# Fitting a nanobody to a bacterial acetyltransferase

The surface this nanobody covers combines a largely nonpolar helical patch, an exposed stretch of backbone and acidic side chains. It belongs to the bacterial bifunctional ornithine acetyltransferase/N-acetylglutamate synthase. All structures and outcomes here are predictions from a structural model, plausible but unconfirmed by measurement.

Target sequence: GATKLISVNVSGAKSISDARKIGKTIVSSNLVKSAIFGEDANFGRIITAIGYSGCEIDPKCTYVQLNQIPVVDKGMAVLFDEQAMSNTLTHEHVTIDVQLGLGNAAATAYGCDLSYDYVRINGSYRT

Starting nanobody: QVQLQESGGGLVQAGGSLRLSCAASGHTLSGYNMGWFRQAPGKEREFVGAILAALGITSYADSVKDRFTISRDNAKNTVYLEMNNLKPEDTAVYYCAAGDLDHSRLSRPERYKYWGQGTQVTVSS

Modelled complex:
């Protein structure tokens, strides 16, 4: 399938370094990439990436949206329309918004739903 | 293989409280989403709530929200369901389960690979 662009907007971090690290961890997660590629609204993989970033996180202050649809609010998963979410995941651009509630720093990270190794192998076969 | 055992069930009067425990052996629970389900006689298994492996994010069925709390103690490899203000309609066998990370599917029993054997909770009026 077509490569999807993944944009991660992190706000409310204690520092720009934390915002960048969280964003990079999400876009680099193979589990997040594979969920996006499969058009699977697996926000738990996003939460896992945030938790493994090594940055200070307060779950009770954390808000997460996937394609502008809330999935976590103040540390609790929220109910969303699964069909509407799946429909948004068919688009070529997927947006993840993370608000940490810890400060005023923000950063944006970009990635795609395919691994670097997959893209490299595919390019080699097409030269 | 993860083995799960629930405990703490019993008989309680309406308005009372009870805490269920789900202890794991064989593997640590720290990498699993943990769910609680219940089944009353003659009814389908019903989602109660879940706690995600990462960050302790929780989700609850509307029928128990604000009355039930899920927590975990990684040192004891145990997940808890604290039930307050119990009602007769909470009477059921309660099961804990361990499985994959997917909010949209936390309420679906097929997403959980390992299940406990259940503990009976009976709420008298």
């Amino acid at each position: 399938g077509a490569t999807k662009l993944i944009s991660v907007n992190v706000s409310g971090a204690k520092s720009i370094s934390d915002a960048r690290k969280i964003g990079k961890t999400i876009v680099s997660s193979n589990l997040v990439k594979s969920a996006i590629f499969g058009e699977d609204a697996n926000f738990g993989r996003i939460i896992t990436a945030i938790g493994y970033s090594g940055c200070e996180i307060d779950p009770k202050c954390t808000y997460v949206q996937l394609n502008q649809i809330p999935v976590v609010d103040k540390g609790m998963a929220v109910l969303f329309d699964e069909q509407a979410m799946s429909n948004t995941l068919t688009h070529e651009h997927v947006t993840i918004d993370v608000q940490l509630g810890l400060g005023n720093a923000a950063a944006t990270a970009y990635g795609c739903d395919l691994s670097y190794d997959y893209v490299r192998i595919n390019g080699s076969y097409r030269t | 293989q993860v083995q799960l055992q629930e405990s703490g069930g019993g008989l309680v009067q309406a308005g009372g409280s009870l805490r269920l425990s789900c202890a794991a052996s064989g593997h640590t629970l720290s990498g699993y989403n943990m769910g609680w389900f219940r089944q009353a006689p003659g009814k389908e298994r019903e989602f109660v709530g879940a706690i995600l492996a990462a960050l302790g994010i929780t989700s609850y069925a509307d029928s128990v929200k604000d009355r039930f709390t899920i927590s975990r103690d990684n040192a004891k490899n145990t997940v808890y369901l604290e039930m307050n203000n119990l009602k007769p309609e909470d009477t059921a066998v309660y099961y804990c389960a361990a499985g994959d990370l997917d909010h949209s599917r936390l309420s679906r029993p097929e997403r959980y690979k390992y299940w406990g054997q259940g503990t009976q909770v009976t709420v008298s009026s």

Numbering runs sequentially along each chain, without an antibody scheme. Initially, the binder's CDR2 loop covers target I47 and the stretch from G75 to A77, while CDR3 reaches target D40 and E82. Each variant is compared with the baseline, the best design so far.

## CDR2 and CDR3 on the nonpolar surface

Does L52F/A54V, in CDR2, undermine what the starting design does well? No, it is predicted to build on it, and both replacements enter the baseline. Binder F52 keeps target I47 and adds F43, while V54 extends alanine's contacts with target I47 and T48 to G51 and Y52. Fuller nonpolar coverage probably outweighs the lost salt bridge from binder R108 to target E82, though neither replacement can be credited alone.

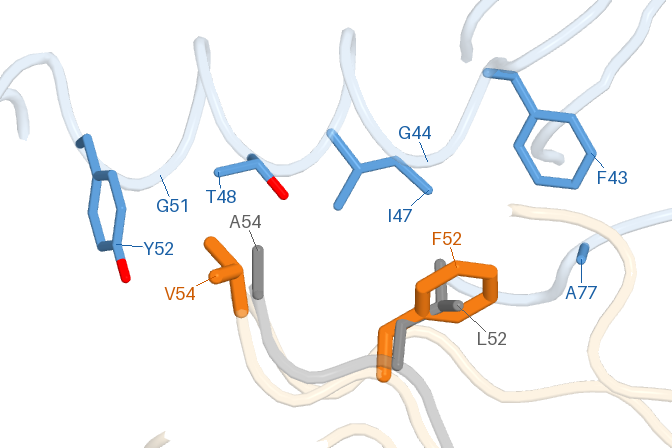
L52F/A54V near target F43, I47, T48 and Y52, with old side chains gray, new ones orange and target residues blue. Throughout, dashed lines are the polar contacts of just the one model drawn; some don't hold up in repeat predictions, and the text doesn't count them.

Is binding gained or reduced with D102W/S107R in CDR3? Predicted binding is gained, and the pair carries forward. Binder W102 keeps a backbone hydrogen bond to target N42 and adds one to R45. Binder R107 rests against target L79, where serine had no steady partner, and binder R105 gains contact with target A41. Either replacement could be responsible.

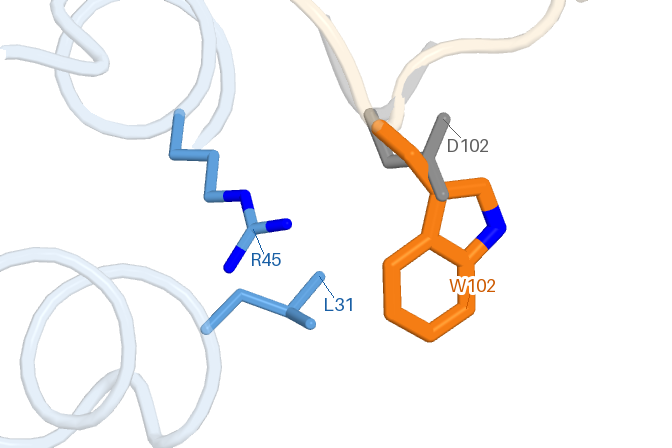
D102W beside target L31 and R45.

Suppose CDR2 receives L55V/I57H: what happens to binding? It falls sharply in the model, so the baseline stands. Binder L55 had touched target I47, I50, G51 and I57, while the binder's own I57 lay against target I47, V72 and G75 to A77. The variant cannot be placed reliably. Shortening one nonpolar side chain and making the other more polar may spoil the fit.

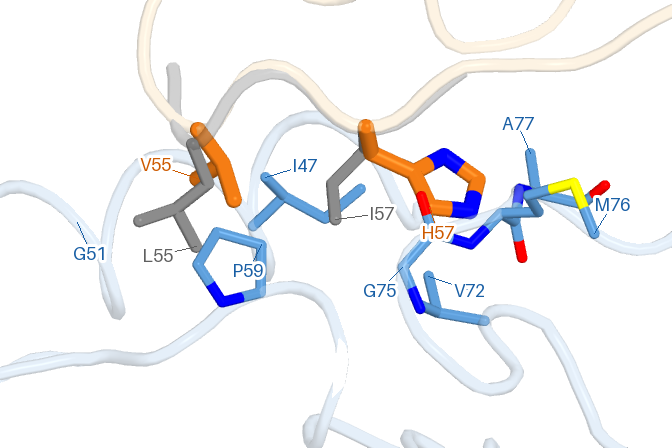
L55V/I57H laid onto the baseline's pose, near target I47, G51, V72 and M76.

## The acidic patch and the loop around target M76

Does R105L/R108H, in CDR3, undermine the baseline? Yes, predicted binding weakens, and the pair is dropped. Binder R105 had formed salt bridges with target D40 and E82 and a hydrogen bond to the A41 backbone. Leucine merely touches E82. Binder H108 gains a hydrogen bond to that glutamate, apparently too little compensation.

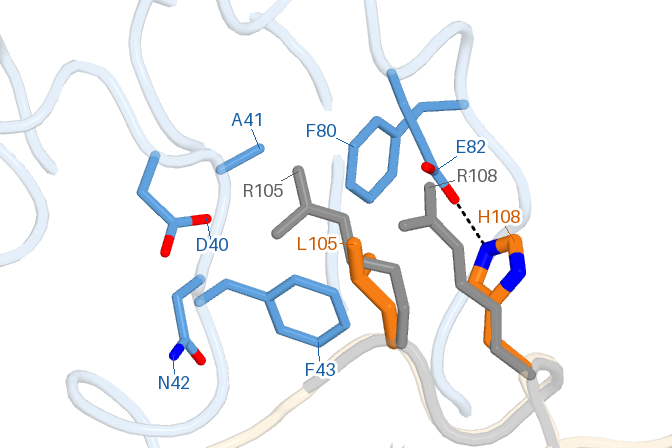
R105L/R108H near target D40, A41 and E82.

Is binding gained or reduced with T58V/R105N? The model says reduced, and neither replacement stays. In CDR2, V58 preserves the backbone hydrogen bonds to target G75 and A77 and adds contact with M76. Binder N105, however, offers a hydrogen bond to target E82 in place of the salt bridges. The lost charge may mask a useful change at position 58.

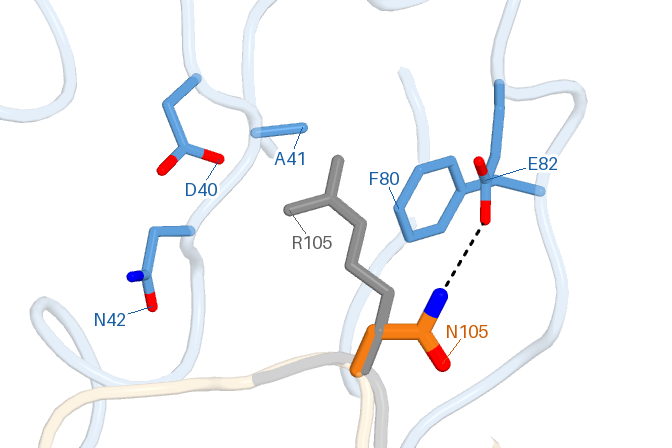
R105N near target D40, A41 and E82.

What happens to binding with T58L alone? Predicted binding increases, and L58 joins the baseline. Its backbone still pairs with target G75 and A77, while its side chain now meets M76. Leucine suits methionine's flexible, nonpolar side chain, which likely explains the gain even though binder R105 stops packing against target A41.

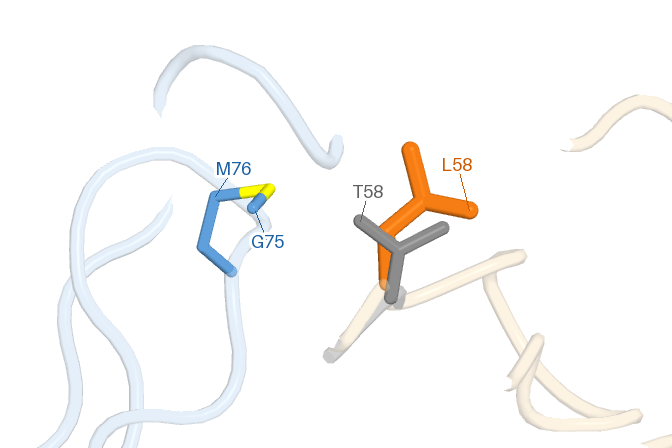
T58L beside target G75 and M76.

Does R105Y undercut the baseline's strengths? Yes, modelled binding declines, so arginine stays. Tyrosine hydrogen-bonds to target D40 and the A41 backbone and lies against E82, while binder R108 picks up a salt bridge to E82. Even a well-connected neutral residue seems a poor substitute for a positive charge between the acids.

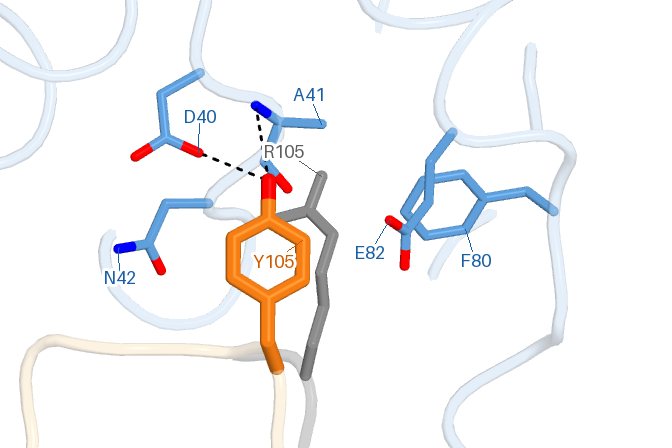
R105Y near target D40, A41 and E82.

Is binding gained or reduced with L58F/R107L? It is greatly reduced in the prediction, and the baseline holds. Binder F58 retains the backbone pairing but loses target M76, whereas L107 touches target L79 as arginine did. Binder S104 also loses its hydrogen bond to target G44. With new packing by binder F52 and W102, the contacts do not fully explain so large a drop.

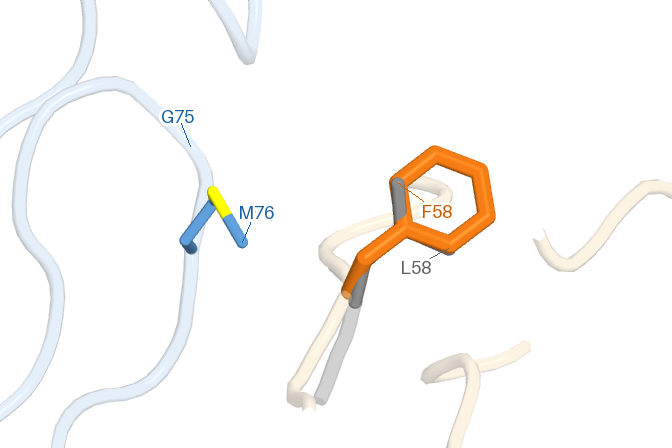
L58F beside target G75 and M76.

## The helix from target F43 to Y52

If L101Y is introduced into CDR3, what happens to binding? It is expected to stay about level, and the baseline keeps leucine. Binder L101 only grazes target Y52, while tyrosine reaches target L31 and T48. The added contact brings no clear benefit here.

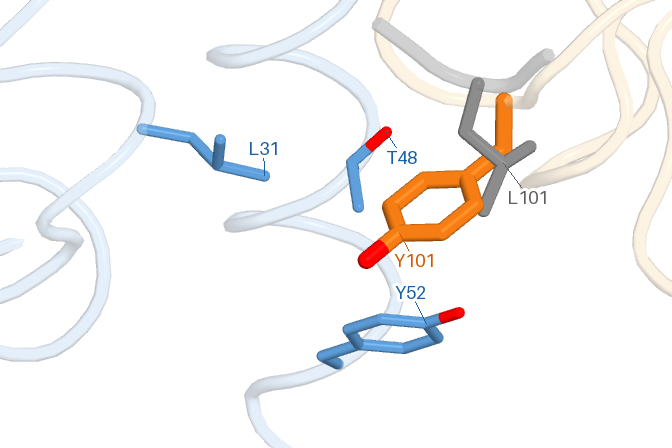
L101Y among target L31, T48 and Y52.

Does F52L/S104I undermine the baseline? Yes, severely in the model, and both are discarded. Binder L52 loses the aromatic contact with target F43. In CDR3, S104 had hydrogen-bonded to target N42 and the backbone of F43 and G44, but isoleucine has no hydroxyl and simply rests on G44. Either loss could matter.

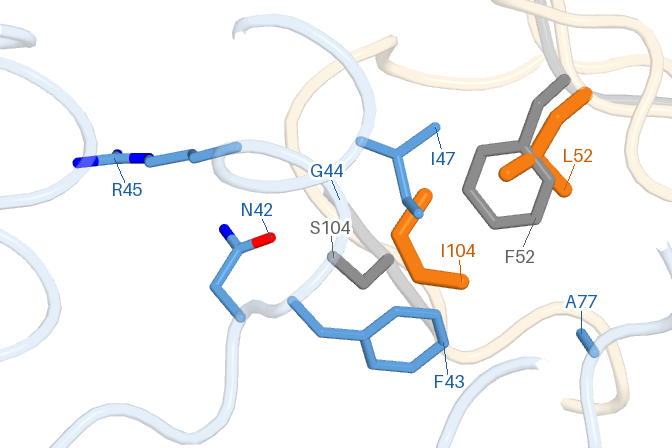
F52L/S104I near target N42, F43, G44 and I47.

Is binding gained or reduced with V54R/L101I? Predicted binding is reduced, leaving the baseline unchanged. Binder R54 keeps target G51 and Y52 but gives up T48, although I101 engages target T48 and Y52. Elsewhere, binder F52 loses target F43, and binder R105 loses target D40. A long, charged residue in valine's place may disturb its neighbors, but the pair does not isolate that effect.

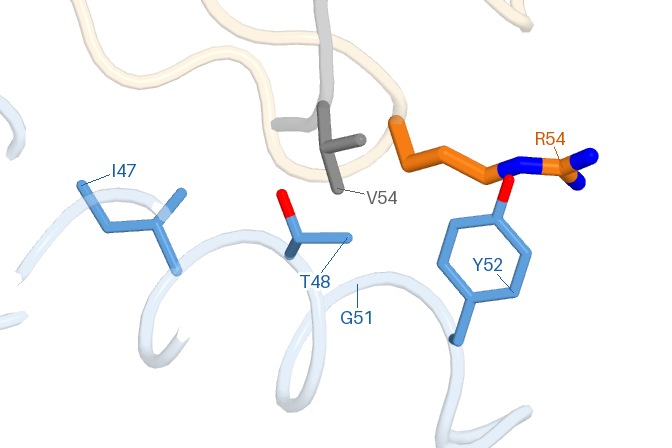
V54R against target I47, T48, G51 and Y52.

Suppose the binder takes L55F/L58A: how does binding respond? It drops steeply in the prediction, and both leucines stay. Binder L55 had nestled among target I47, I50, G51, I57 and P59, with binder L58 against target M76. No dependable arrangement emerges for the variant, so crowding at 55 and lost packing at 58 are only possible explanations.

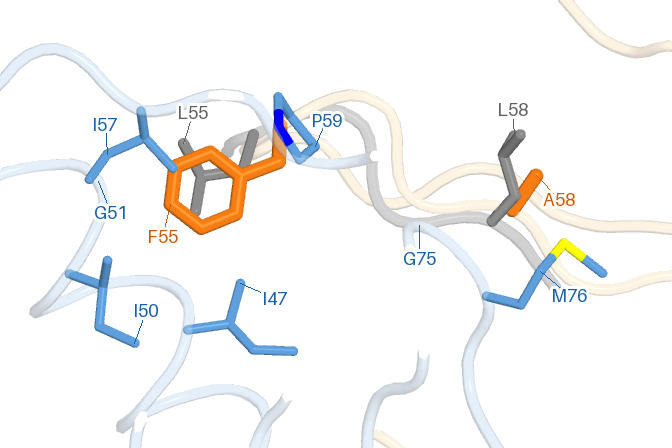
L55F/L58A near target I47, I50, P59 and M76.

Does L55E/R105K undermine what the baseline does well? Yes, predicted binding is far weaker, and the pair is set aside. The model finds no convincing placement to compare with the old leucine packing and arginine salt bridges. Burying glutamate in a nonpolar pocket is probably costly, but lysine, despite retaining the positive charge, may contribute too.

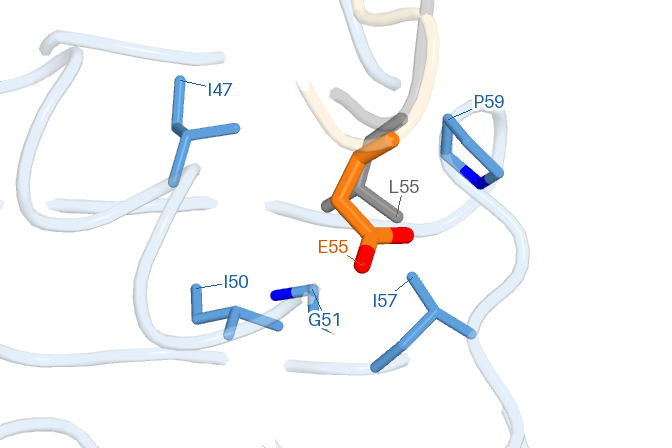
L55E among target I47, I50, G51, I57 and P59.

Is binding gained or reduced with F52L alone? Computed binding is sharply reduced, so phenylalanine remains. Leucine contacts target I47 instead of F43, and binder W102 loses its backbone hydrogen bonds to target N42 and R45. This reversal is damaging even without S104I, suggesting that the ring both meets F43 and helps seat CDR3.

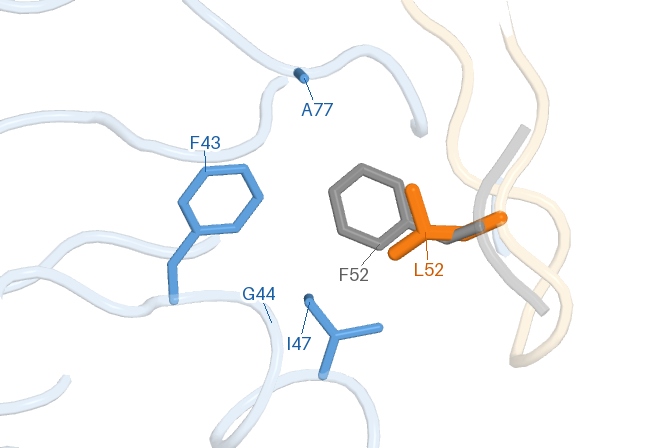
F52L near target F43, G44, I47 and A77.

## CDR3 around target D40 and N42

What happens to binding when R105S is introduced? It decreases greatly in the model, and arginine is retained. Serine hardly reaches target E82 and cannot form salt bridges with it or D40. Binder R108 bridges to E82 instead, and binder S104 rearranges its hydrogen bonds, but neither appears to replace the reach and charge at 105.

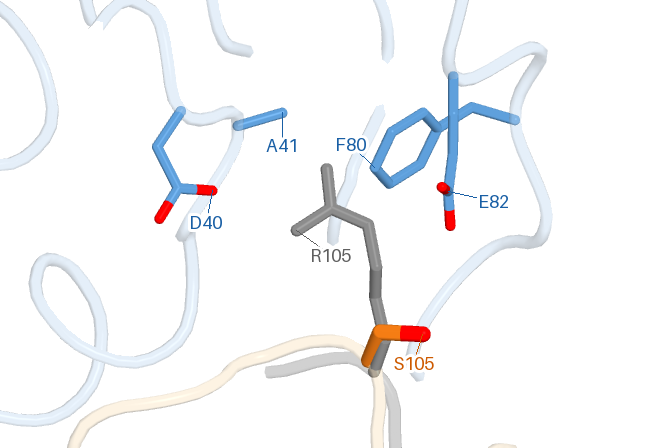
R105S near target D40, A41 and E82.

Does L101Y/H103D undermine the baseline? No, it is predicted to improve on it, and both replacements are kept. Binder Y101 meets target T48, and D103 hydrogen-bonds to target N42, which histidine only brushed. Binder W102 now leans on N42, though it loses its backbone hydrogen bonds to target N42 and R45. Since L101Y alone made little difference, the gain probably comes from H103D or from the combination.

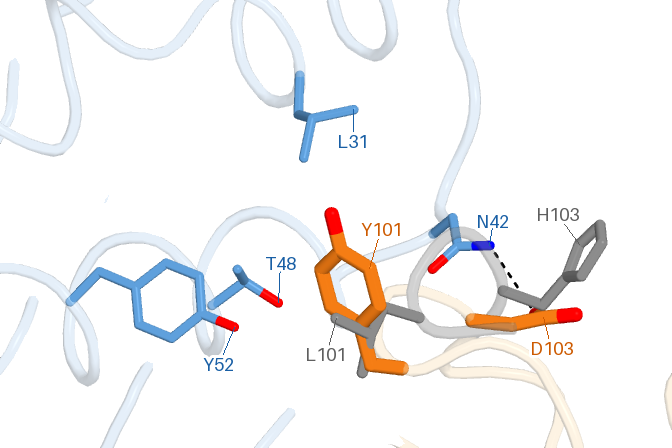
L101Y/H103D near target L31, N42, T48 and Y52.

## The whole interface

The best design carries L52F/A54V/T58L/L101Y/D102W/H103D/S107R. Its interface is modelled with confidence, and it is predicted to bind far better than the starting nanobody.

Final nanobody: QVQLQESGGGLVQAGGSLRLSCAASGHTLSGYNMGWFRQAPGKEREFVGAIFAVLGILSYADSVKDRFTISRDNAKNTVYLEMNNLKPEDTAVYYCAAGDYWDSRLRRPERYKYWGQGTQVTVSS

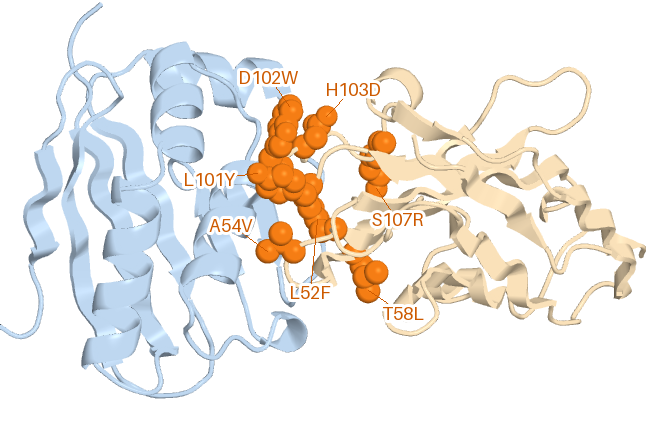
The final complex, with the target pale blue, the binder pale orange and side chains that differ from the start as orange spheres.

In CDR2, the predictions favor well-fitted nonpolar side chains: phenylalanine at 52 against target F43, valine at 54 on the helix, and leucine at 55 beside target I50. Binder I57 and L58 cover the loop around target M76, with the backbone of 58 bonded to target G75 and A77.

In CDR3, they favor arginine at 105 between target D40 and E82, and small hydrogen-bonding residues at 103 and 104 beside target N42. Binder W102 and R107 are supported as a pair, while 101 accepts leucine or tyrosine.

The predictions argue most directly against trading the ring at binder 52 for leucine or removing the charge at 105. Less certainly, because the evidence comes from paired replacements, they disfavor charge at 54 or 55, resizing the leucines at 55 and 58, histidine at 57, and losing the hydroxyl at 104.